# Reading an antibody interface on an HTH domain

## The covered surface

The binder covers a mixed patch of a DNA binding HTH domain-containing protein from an unclassified Deltaproteobacterium. Part of the patch is helical, with basic, small and polar side chains; the rest is loop, richer in acidic ones. The binder is an antibody Fv. Structures and outcomes alike are computed here, so they are reasonable expectations that no experiment has confirmed.

Target sequence: MDSGKTYASAKALERCVSDCEKTVIIHALRRTKGDTTMAAQMLGTTKRSLAGKIHKYEIDCTQFESE

Starting binder, heavy and light variable domains: VH: EVQLLESGGGLVQPGGSLRLSCAASGFIVRYAIMSWVRQAPGKGLEWVSAIRGISGRTYYADSVKGRFTISRDNSKNTLYLQMNSLRDEDTAVYYCAKLARGANGYWASDWGQGTLVTVSS VL: DIQMTQSPSSLSASVGDRVTITCQASQDIDFNLNWYQQRPGKAPKLLIFEADFLKTGVPSRFSGSGSGTDFTFTISSLQPEDIATYYCQQVDGSAMTFGQGTKLEIK

Computed backbone of the complex, before any changes:
Amino acid sequence: MDSGKTYASAKALERCVSDCEKTVIIHALRRTKGDTTMAAQMLGTTKRSLAGKIHKYEIDCTQFESE
Amino acid sequence: EVQLLESGGGLVQPGGSLRLSCAASGFIVRYAIMSWVRQAPGKGLEWVSAIRGISGRTYYADSVKGRFTISRDNSKNTLYLQMNSLRDEDTAVYYCAKLARGANGYWASDWGQGTLVTVSS
Amino acid sequence: DIQMTQSPSSLSASVGDRVTITCQASQDIDFNLNWYQQRPGKAPKLLIFEADFLKTGVPSRFSGSGSGTDFTFTISSLQPEDIATYYCQQVDGSAMTFGQGTKLEIK
């Protein structure tokens, strides 16, 4: 077992799935320049569900803003 | 890991000037919304100023408008607050804060430890 | 513009007690209300954002609820380390408005 990535012994699978989900959400938000409606469509989910995940993962959406 | 380190506080006479710095690491100041928040001794938190990321647009509380200037040096990843025409009521601990945005709202996700400014005759 | 009225201004409670602090906005702010903890001599620390989301690493005894103009912050079982002043806050664009604070003491 490789502990170099700080796997928590009790929740390693959950953390791995969460890291993947967070990455996919960030990618969708970046491609849509922070438009959560379009990002939700791209991910096959609802705007409400996506907003909840953004907050759960504490994703800072200022990084996706355009001027 | 986001870290914010304020410096530049000190004792100054009324009418004087002081420049505060906030060295940032773990994020790029250019893309962030940065804010100054102050707290007078024994009092609550009071927002002072903010600067928005890419646009660089600045905002000030009425109590400091015309006297304080928020700025940044993106090459040094550092936020500044130039304080001129200081008054006794400007005595406070000054905090640097990074704002984060969710789907709709904003919050101060990270704070520095503060730097004390004392304005006294 | 938007006024944030926090109550009580101070309160004293025993370890294990349920503690409730309220915050009222002068106009509808939807869910855009945050809660901060400031321990004596320390910087403020975000506990809860967007009314009811716990920041990572914050103990589950802390919770928030509400929307519109009326918001509640709860500590389900008060611990000694919870001695602090608690602030509600909203952000309008780039400007912040804080409540007056609630100083929490433990007997």

Residues are numbered sequentially along each chain, not by an antibody scheme.

In the starting design, the heavy chain faces the acidic side. Its R52 and R101 form salt bridges with target E65, and its K98 forms one with target D60. The backbone of R101 also hydrogen bonds to target D60 and C61, while I33 lies against target T62 and I54 against target E67. The light chain sits around target H55 and E58: F49 and F53 rest on H55, and K55 forms a salt bridge with E58. This design is the first template.

## CDR-L2 and the edge of CDR-H2

Step 1 combines heavy-chain G102A with light-chain F53Y and L54D. Together they are expected to reduce affinity strongly, so the template stays. In the template, heavy-chain G102 lightly touches target I54, H55, I59 and C61, light-chain F53 rests on G52 and H55, and light-chain L54 grazes E58. The model finds no reliable placement for the variant, so its contacts cannot be compared. One possible contributor is L54D, which brings a negative charge near acidic E58.

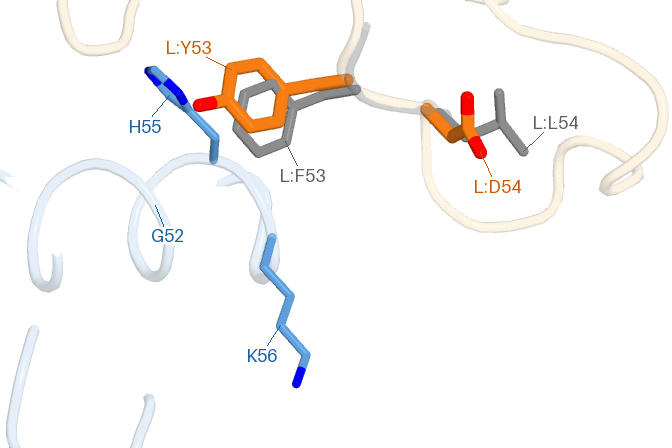
Light-chain F53Y and L54D near target G52, H55 and K56, laid onto the earlier design's pose, with old side chains gray, new ones orange and target residues blue. Only one of the repeated predictions is pictured each time, with dashes for its possible hydrogen bonds; the description keeps to bonds found in a majority of the models.

Step 2 pairs heavy-chain I54S with light-chain N32D. The pair is predicted to be neutral, and the template is unchanged. Heavy-chain I54 lies against target E67, and so does S54. Light-chain position 32 has no steady target contact as N or as D. With no contact clearly won or lost, a flat result is unsurprising.

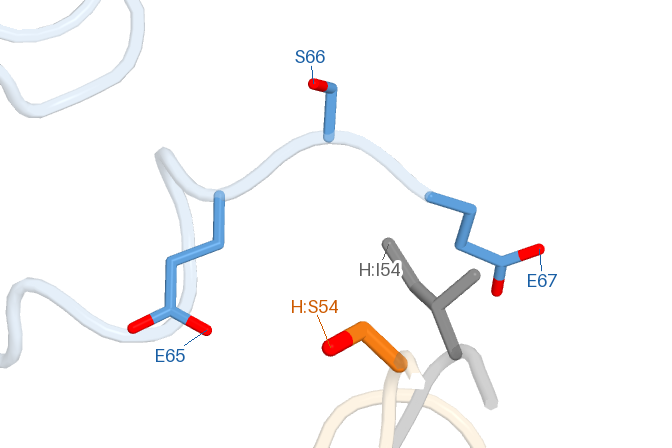
Heavy-chain I54S near target E65, S66 and E67.

## CDR-H3 over the helix, with CDR-L1 beside it

Step 3 introduces heavy-chain I54R and N104Y. This pair is predicted to be highly advantageous and becomes the new template. N104 has no steady target contact, whereas Y104 lies across target K47, R48 and A51, and its side chain hydrogen bonds to the backbone of R48. R54 touches E67 only lightly. Elsewhere, the backbone of heavy-chain A103 now bonds to T36, heavy-chain Y106 meets T62, and light-chain F31 meets R48. The large, aromatic Y104 probably helps, but no step separates it from I54R.

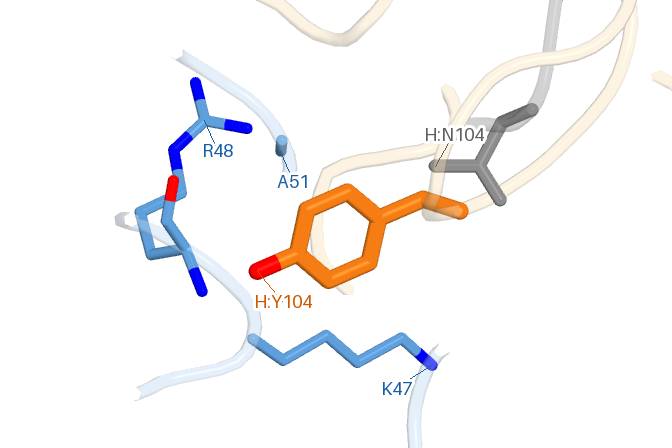
Heavy-chain N104Y near target K47, R48 and A51.

Step 4 tries heavy-chain G102N with light-chain F31Y. Predicted affinity falls sharply, and the template stays. Yet the contacts look richer: N102 hydrogen bonds through its side chain to the backbone of target A51 and rests on A51 and I54, where G102 made only slight contact. Light-chain Y31 keeps F31's place against R48. The contacts do not explain this loss.

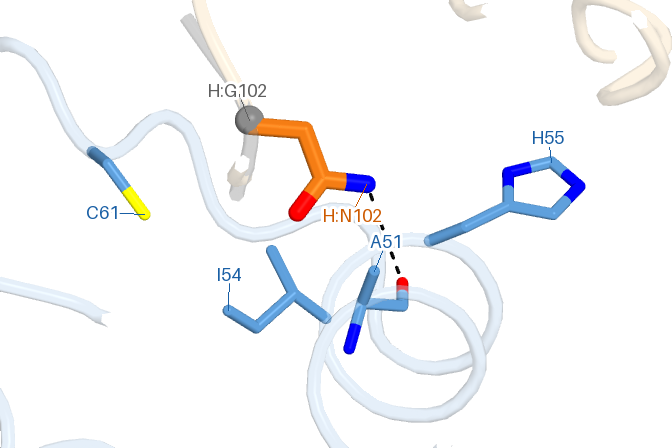
Heavy-chain G102N near target A51, I54, H55 and C61.

Step 5 joins heavy-chain S55G to heavy-chain G102N. This too is predicted to be strongly deleterious, leaving the template in place. N102 makes the same new contacts with target A51 and I54 as in step 4. S55 rests on E67, but G55 only grazes it, probably because glycine has no side chain to offer. That small loss hardly seems enough to account for the size of the drop.

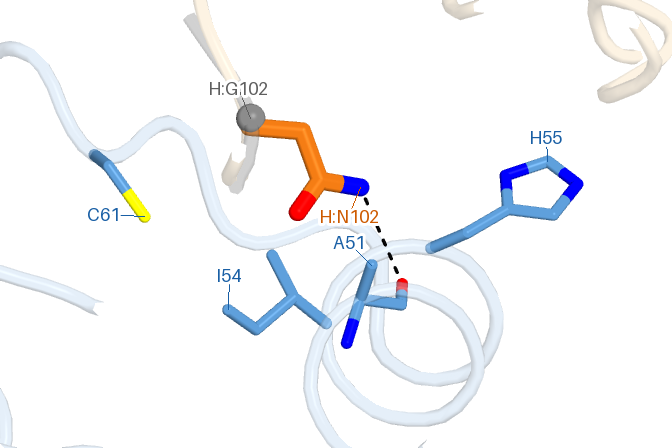
Heavy-chain G102N near target A51, I54, H55 and C61.

Step 6 makes heavy-chain L99T and Y106F. The pair is expected to reduce affinity, so the template holds. Position 99 touches target D60 and T62 slightly in either form. Y106 rests on T62 and hydrogen bonds to E65, while F106 has no steady contact. The likely reason is polarity: phenylalanine lacks the hydroxyl needed to keep that hydrogen bond. New contacts from heavy-chain R30 to E67 and from heavy-chain R54 to the backbone of Q63 do not make up for it in the prediction.

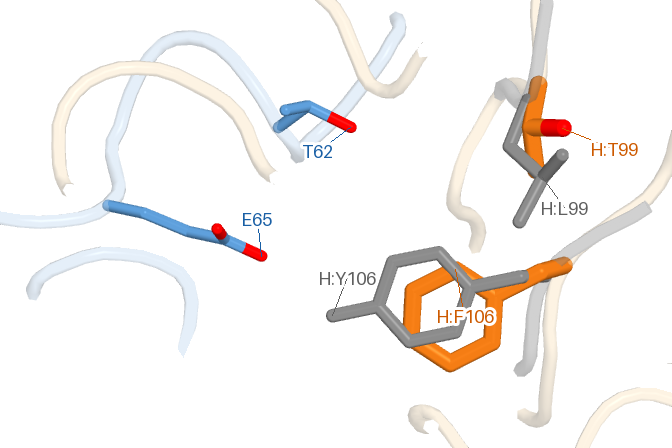
Heavy-chain Y106F and L99T near target T62 and E65.

## The arginine of CDR-H3 and the tip of CDR-L1

Step 7 changes heavy-chain R101Q and light-chain F31D. The combination is predicted to be severely damaging, and the template remains. R101 forms a salt bridge with target E65, and its side chain also bonds to the backbone of G34. Q101 loses both, though its backbone still bonds to D60 and C61. Light-chain D31 loses F31's contact with R48, and the whole binding pose shifts. Glutamine has no charge with which to answer E65, which plausibly contributes, but F31D changes at the same time.

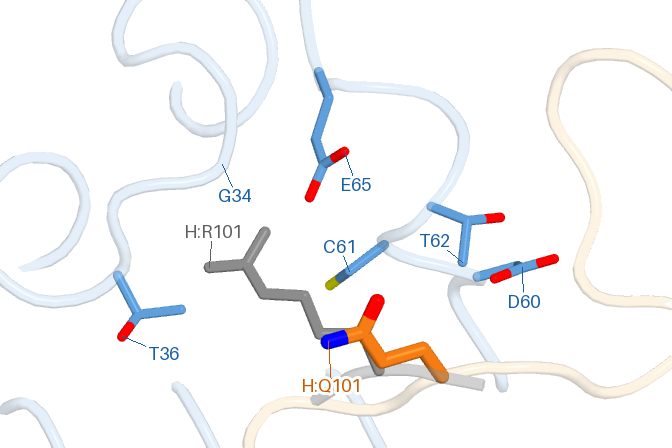
Heavy-chain R101Q near target G34, T36, D60, C61, T62 and E65.

Step 8 combines heavy-chain G102N and W107H with light-chain F31Y. Predicted affinity rises, and this becomes the new template. The side chain of N102 now hydrogen bonds to the backbone of both target A51 and H55, and light-chain Y31 still rests on R48. Position 107 has no steady target contact as W or as H. Even so, step 4 made the other two mutations on the same template and fared far worse, so W107H is what turns the prediction around in this setting. The contacts do not show how; an indirect effect within the binder is possible.

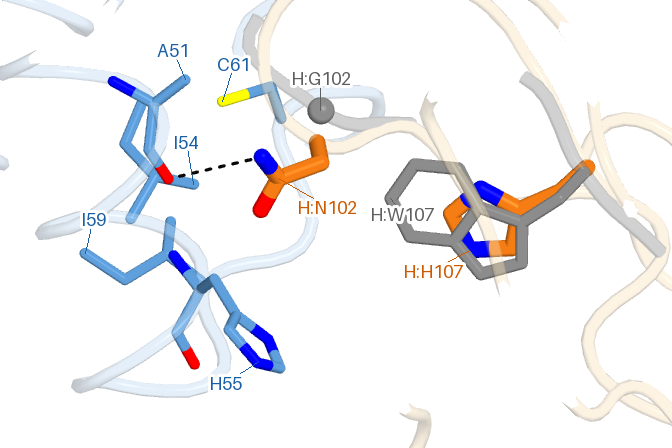
Heavy-chain G102N and W107H near target A51, I54, H55, I59 and C61.

## The centre of CDR-H3 and its neighbours

Step 9 brings heavy-chain A100V, R101K and N102G. The set is predicted to be deleterious, and the template is kept. V100 rests more firmly on target D60 than A100 did. K101 keeps the salt bridge with E65 and the backbone bonds to D60 and C61, but not the side-chain bond to G34. G102 gives up N102's bonds to A51 and H55, and heavy-chain K98 loses its salt bridge with D60. Glycine has no side chain to replace those of N102, a likely part of the loss.

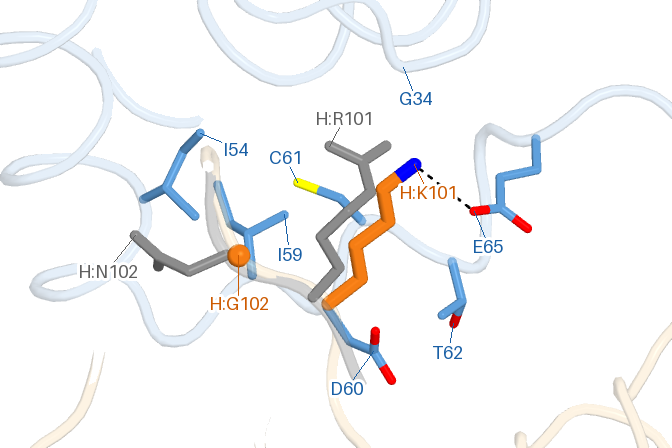
Heavy-chain R101K and N102G near target G34, I54, I59, D60, C61, T62 and E65.

Step 10 replaces three heavy-chain residues: R101F, A103E and Y104M. Together they are expected to reduce affinity greatly, so the template stands. Before the change, R101 holds target E65, G34, D60 and C61, A103 sits against T36 and A51, and Y104 covers K47, R48 and A51. The variant has no dependable modelled position. Phenylalanine cannot form a salt bridge with E65, which may be one cause among three.

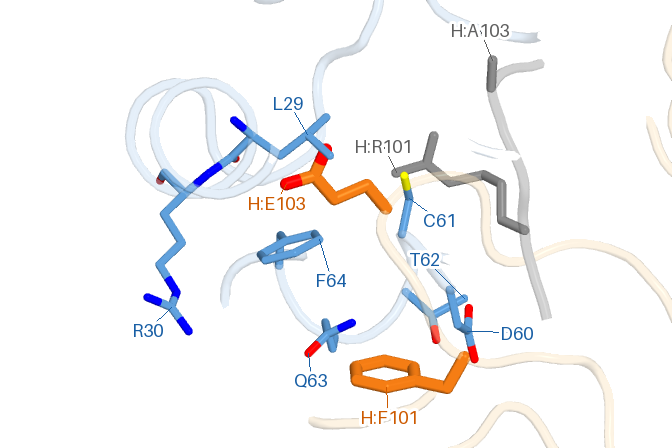
Heavy-chain R101F and A103E near target L29, R30, D60, C61, T62, Q63 and F64, laid onto the earlier design's pose.

Step 11 makes heavy-chain I33Y and R54K with light-chain Y31S. Predicted affinity falls, and the template does not change. I33's slight contact with target T62 and E65 disappears in Y33. K54 rests on E67 just as R54 did. Light-chain S31 only grazes R48, where Y31 lay against it; serine is small and not aromatic, so it probably offers too little surface there.

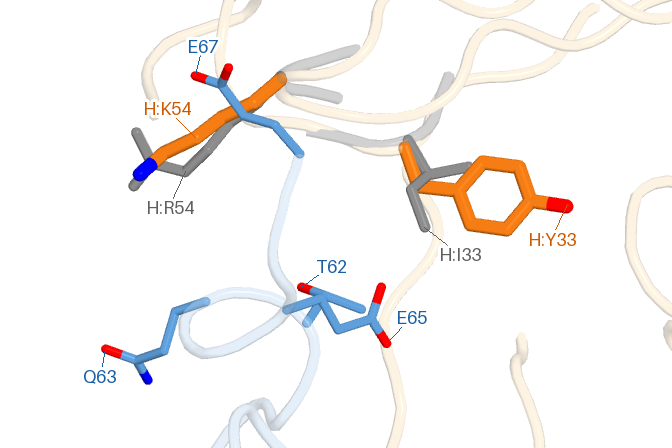
Heavy-chain R54K and I33Y near target T62, Q63, E65 and E67.

Step 12 tests heavy-chain R101Q and N102D with light-chain F49W. This is predicted to be highly damaging, and the template survives. Q101 now loses the backbone bonds as well as the salt bridge with target E65, keeping only contact with C61 and T62. D102 has no steady contact, and heavy-chain Y106 lets go of T62 and E65. Light-chain W49 still rests on H55. As in step 7, the missing positive charge opposite E65 is a reasonable partial explanation.

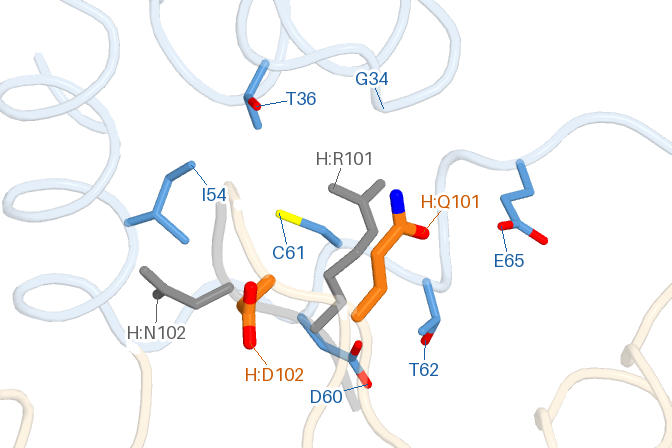
Heavy-chain R101Q and N102D near target G34, T36, I54, D60, C61, T62 and E65.

## CDR-H2 and the two ends of CDR-H3

Step 13 introduces heavy-chain G53L and S109D. The pair is predicted to be beneficial and becomes the new template. Neither position has a steady target contact before or after. The gains appear elsewhere: heavy-chain Y31 meets target Q63, heavy-chain I33 rests on T62, and light-chain E50 forms a salt bridge with R48. How the two mutations bring this about is not visible in the contacts.

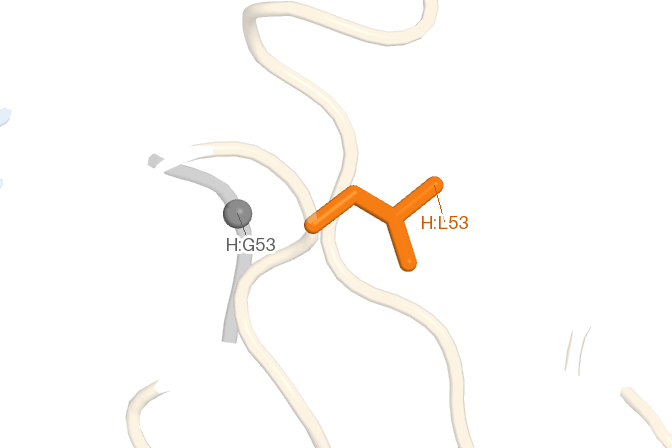
Heavy-chain G53L, with no target residue close enough to be drawn.

Step 14 changes heavy-chain I33N, N102L and Y104R. The trio is expected to reduce affinity severely, so the template stays. I33 rests on target T62, N102 bonds to the backbone of A51 and H55, and Y104 lies on K47, R48 and A51. The model cannot place the variant with confidence. Y104R would bring a positive charge towards basic K47 and R48, a plausible source of repulsion.

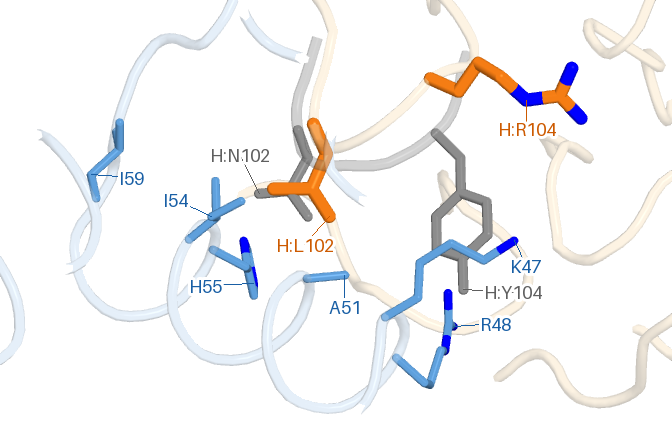
Heavy-chain N102L and Y104R near target K47, R48, A51, I54, H55 and I59.

Step 15 combines heavy-chain N102H and Y106F with light-chain Y31R. Predicted affinity drops steeply, and the template is retained. H102 preserves N102's bonds to target A51 and H55. F106 still rests on T62 but loses E65. Light-chain R31 places its positive charge close to that of R48, and light-chain E50 loses its salt bridge with R48. Repulsion between like charges probably matters, though three mutations share the result.

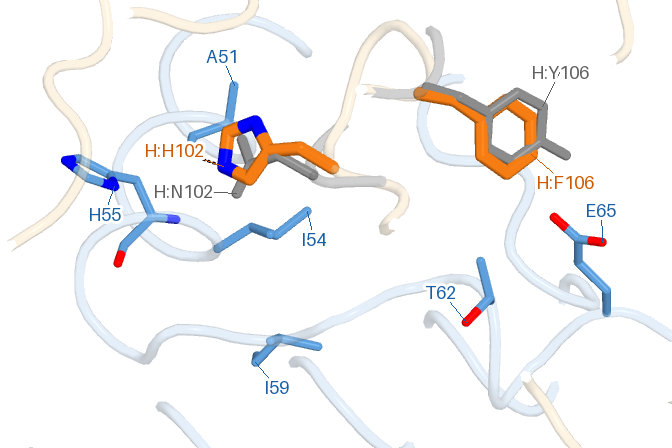
Heavy-chain N102H and Y106F near target A51, I54, H55, I59, T62 and E65.

Step 16 pairs heavy-chain A100Y with light-chain F49Y. They are predicted to be tolerated, with no real change, and the template stays. Y100 rests on target D60, which A100 only touched. Light-chain Y49 stays against H55 and adds a hydrogen bond to it, while the backbone bond from light-chain L54 to H55 is lost. These gains and losses may roughly cancel.

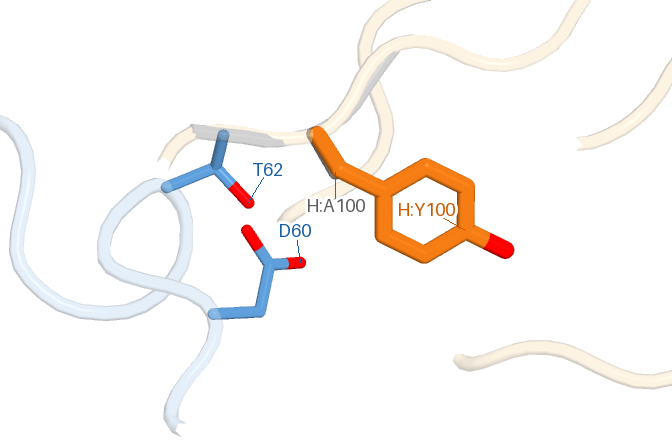
Heavy-chain A100Y near target D60 and T62.

The best design overall is therefore the template set in step 13. It carries heavy-chain G53L, I54R, G102N, N104Y, W107H and S109D with light-chain F31Y, and its predicted affinity is far above that of the starting design.

Final binder, heavy and light variable domains: VH: EVQLLESGGGLVQPGGSLRLSCAASGFIVRYAIMSWVRQAPGKGLEWVSAIRLRSGRTYYADSVKGRFTISRDNSKNTLYLQMNSLRDEDTAVYYCAKLARNAYGYHADDWGQGTLVTVSS VL: DIQMTQSPSSLSASVGDRVTITCQASQDIDYNLNWYQQRPGKAPKLLIFEADFLKTGVPSRFSGSGSGTDFTFTISSLQPEDIATYYCQQVDGSAMTFGQGTKLEIK

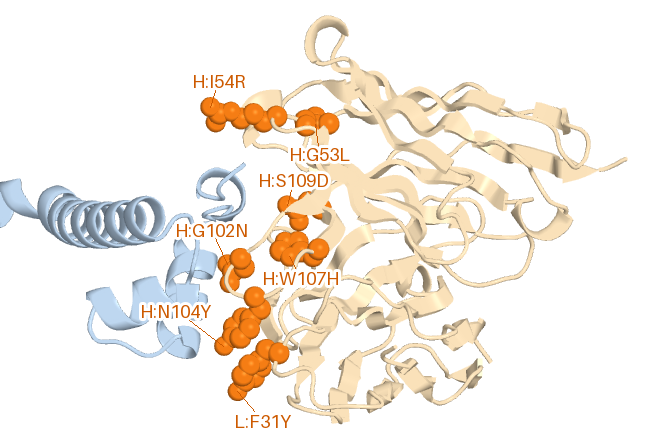
The whole final complex, with the target pale blue, the binder pale orange and the side chains that differ from the start shown as orange spheres.

## What this target wants from a binder

The predictions favor positive charge facing the acidic loops. Heavy-chain R101 is the clearest case: Q and F appear only in strongly losing sets, and K, which keeps the salt bridge with target E65, in a milder loss. Other mutations were always present, so the evidence is suggestive. Heavy-chain R52 and K98 also pair with acidic residues but were never varied. Heavy-chain Y106 seems to need its hydroxyl near E65, since both sets containing F lose.

Over basic K47 and R48, the predictions favor aromatic side chains: Y at heavy-chain 104, and F or Y at light-chain 31. D, S and R at light-chain 31 all occur in losing sets, as do M and R at heavy-chain 104. Adding positive charge here looks unwise. Near H55, light-chain F49 can apparently become Y, while W is known only from a losing set.

Heavy-chain N102 suits the exposed backbone of A51 and H55, but only in the right context: it loses without W107H and wins with it. Positions that never touch the target can therefore still matter, and a richer set of contacts does not guarantee a better prediction.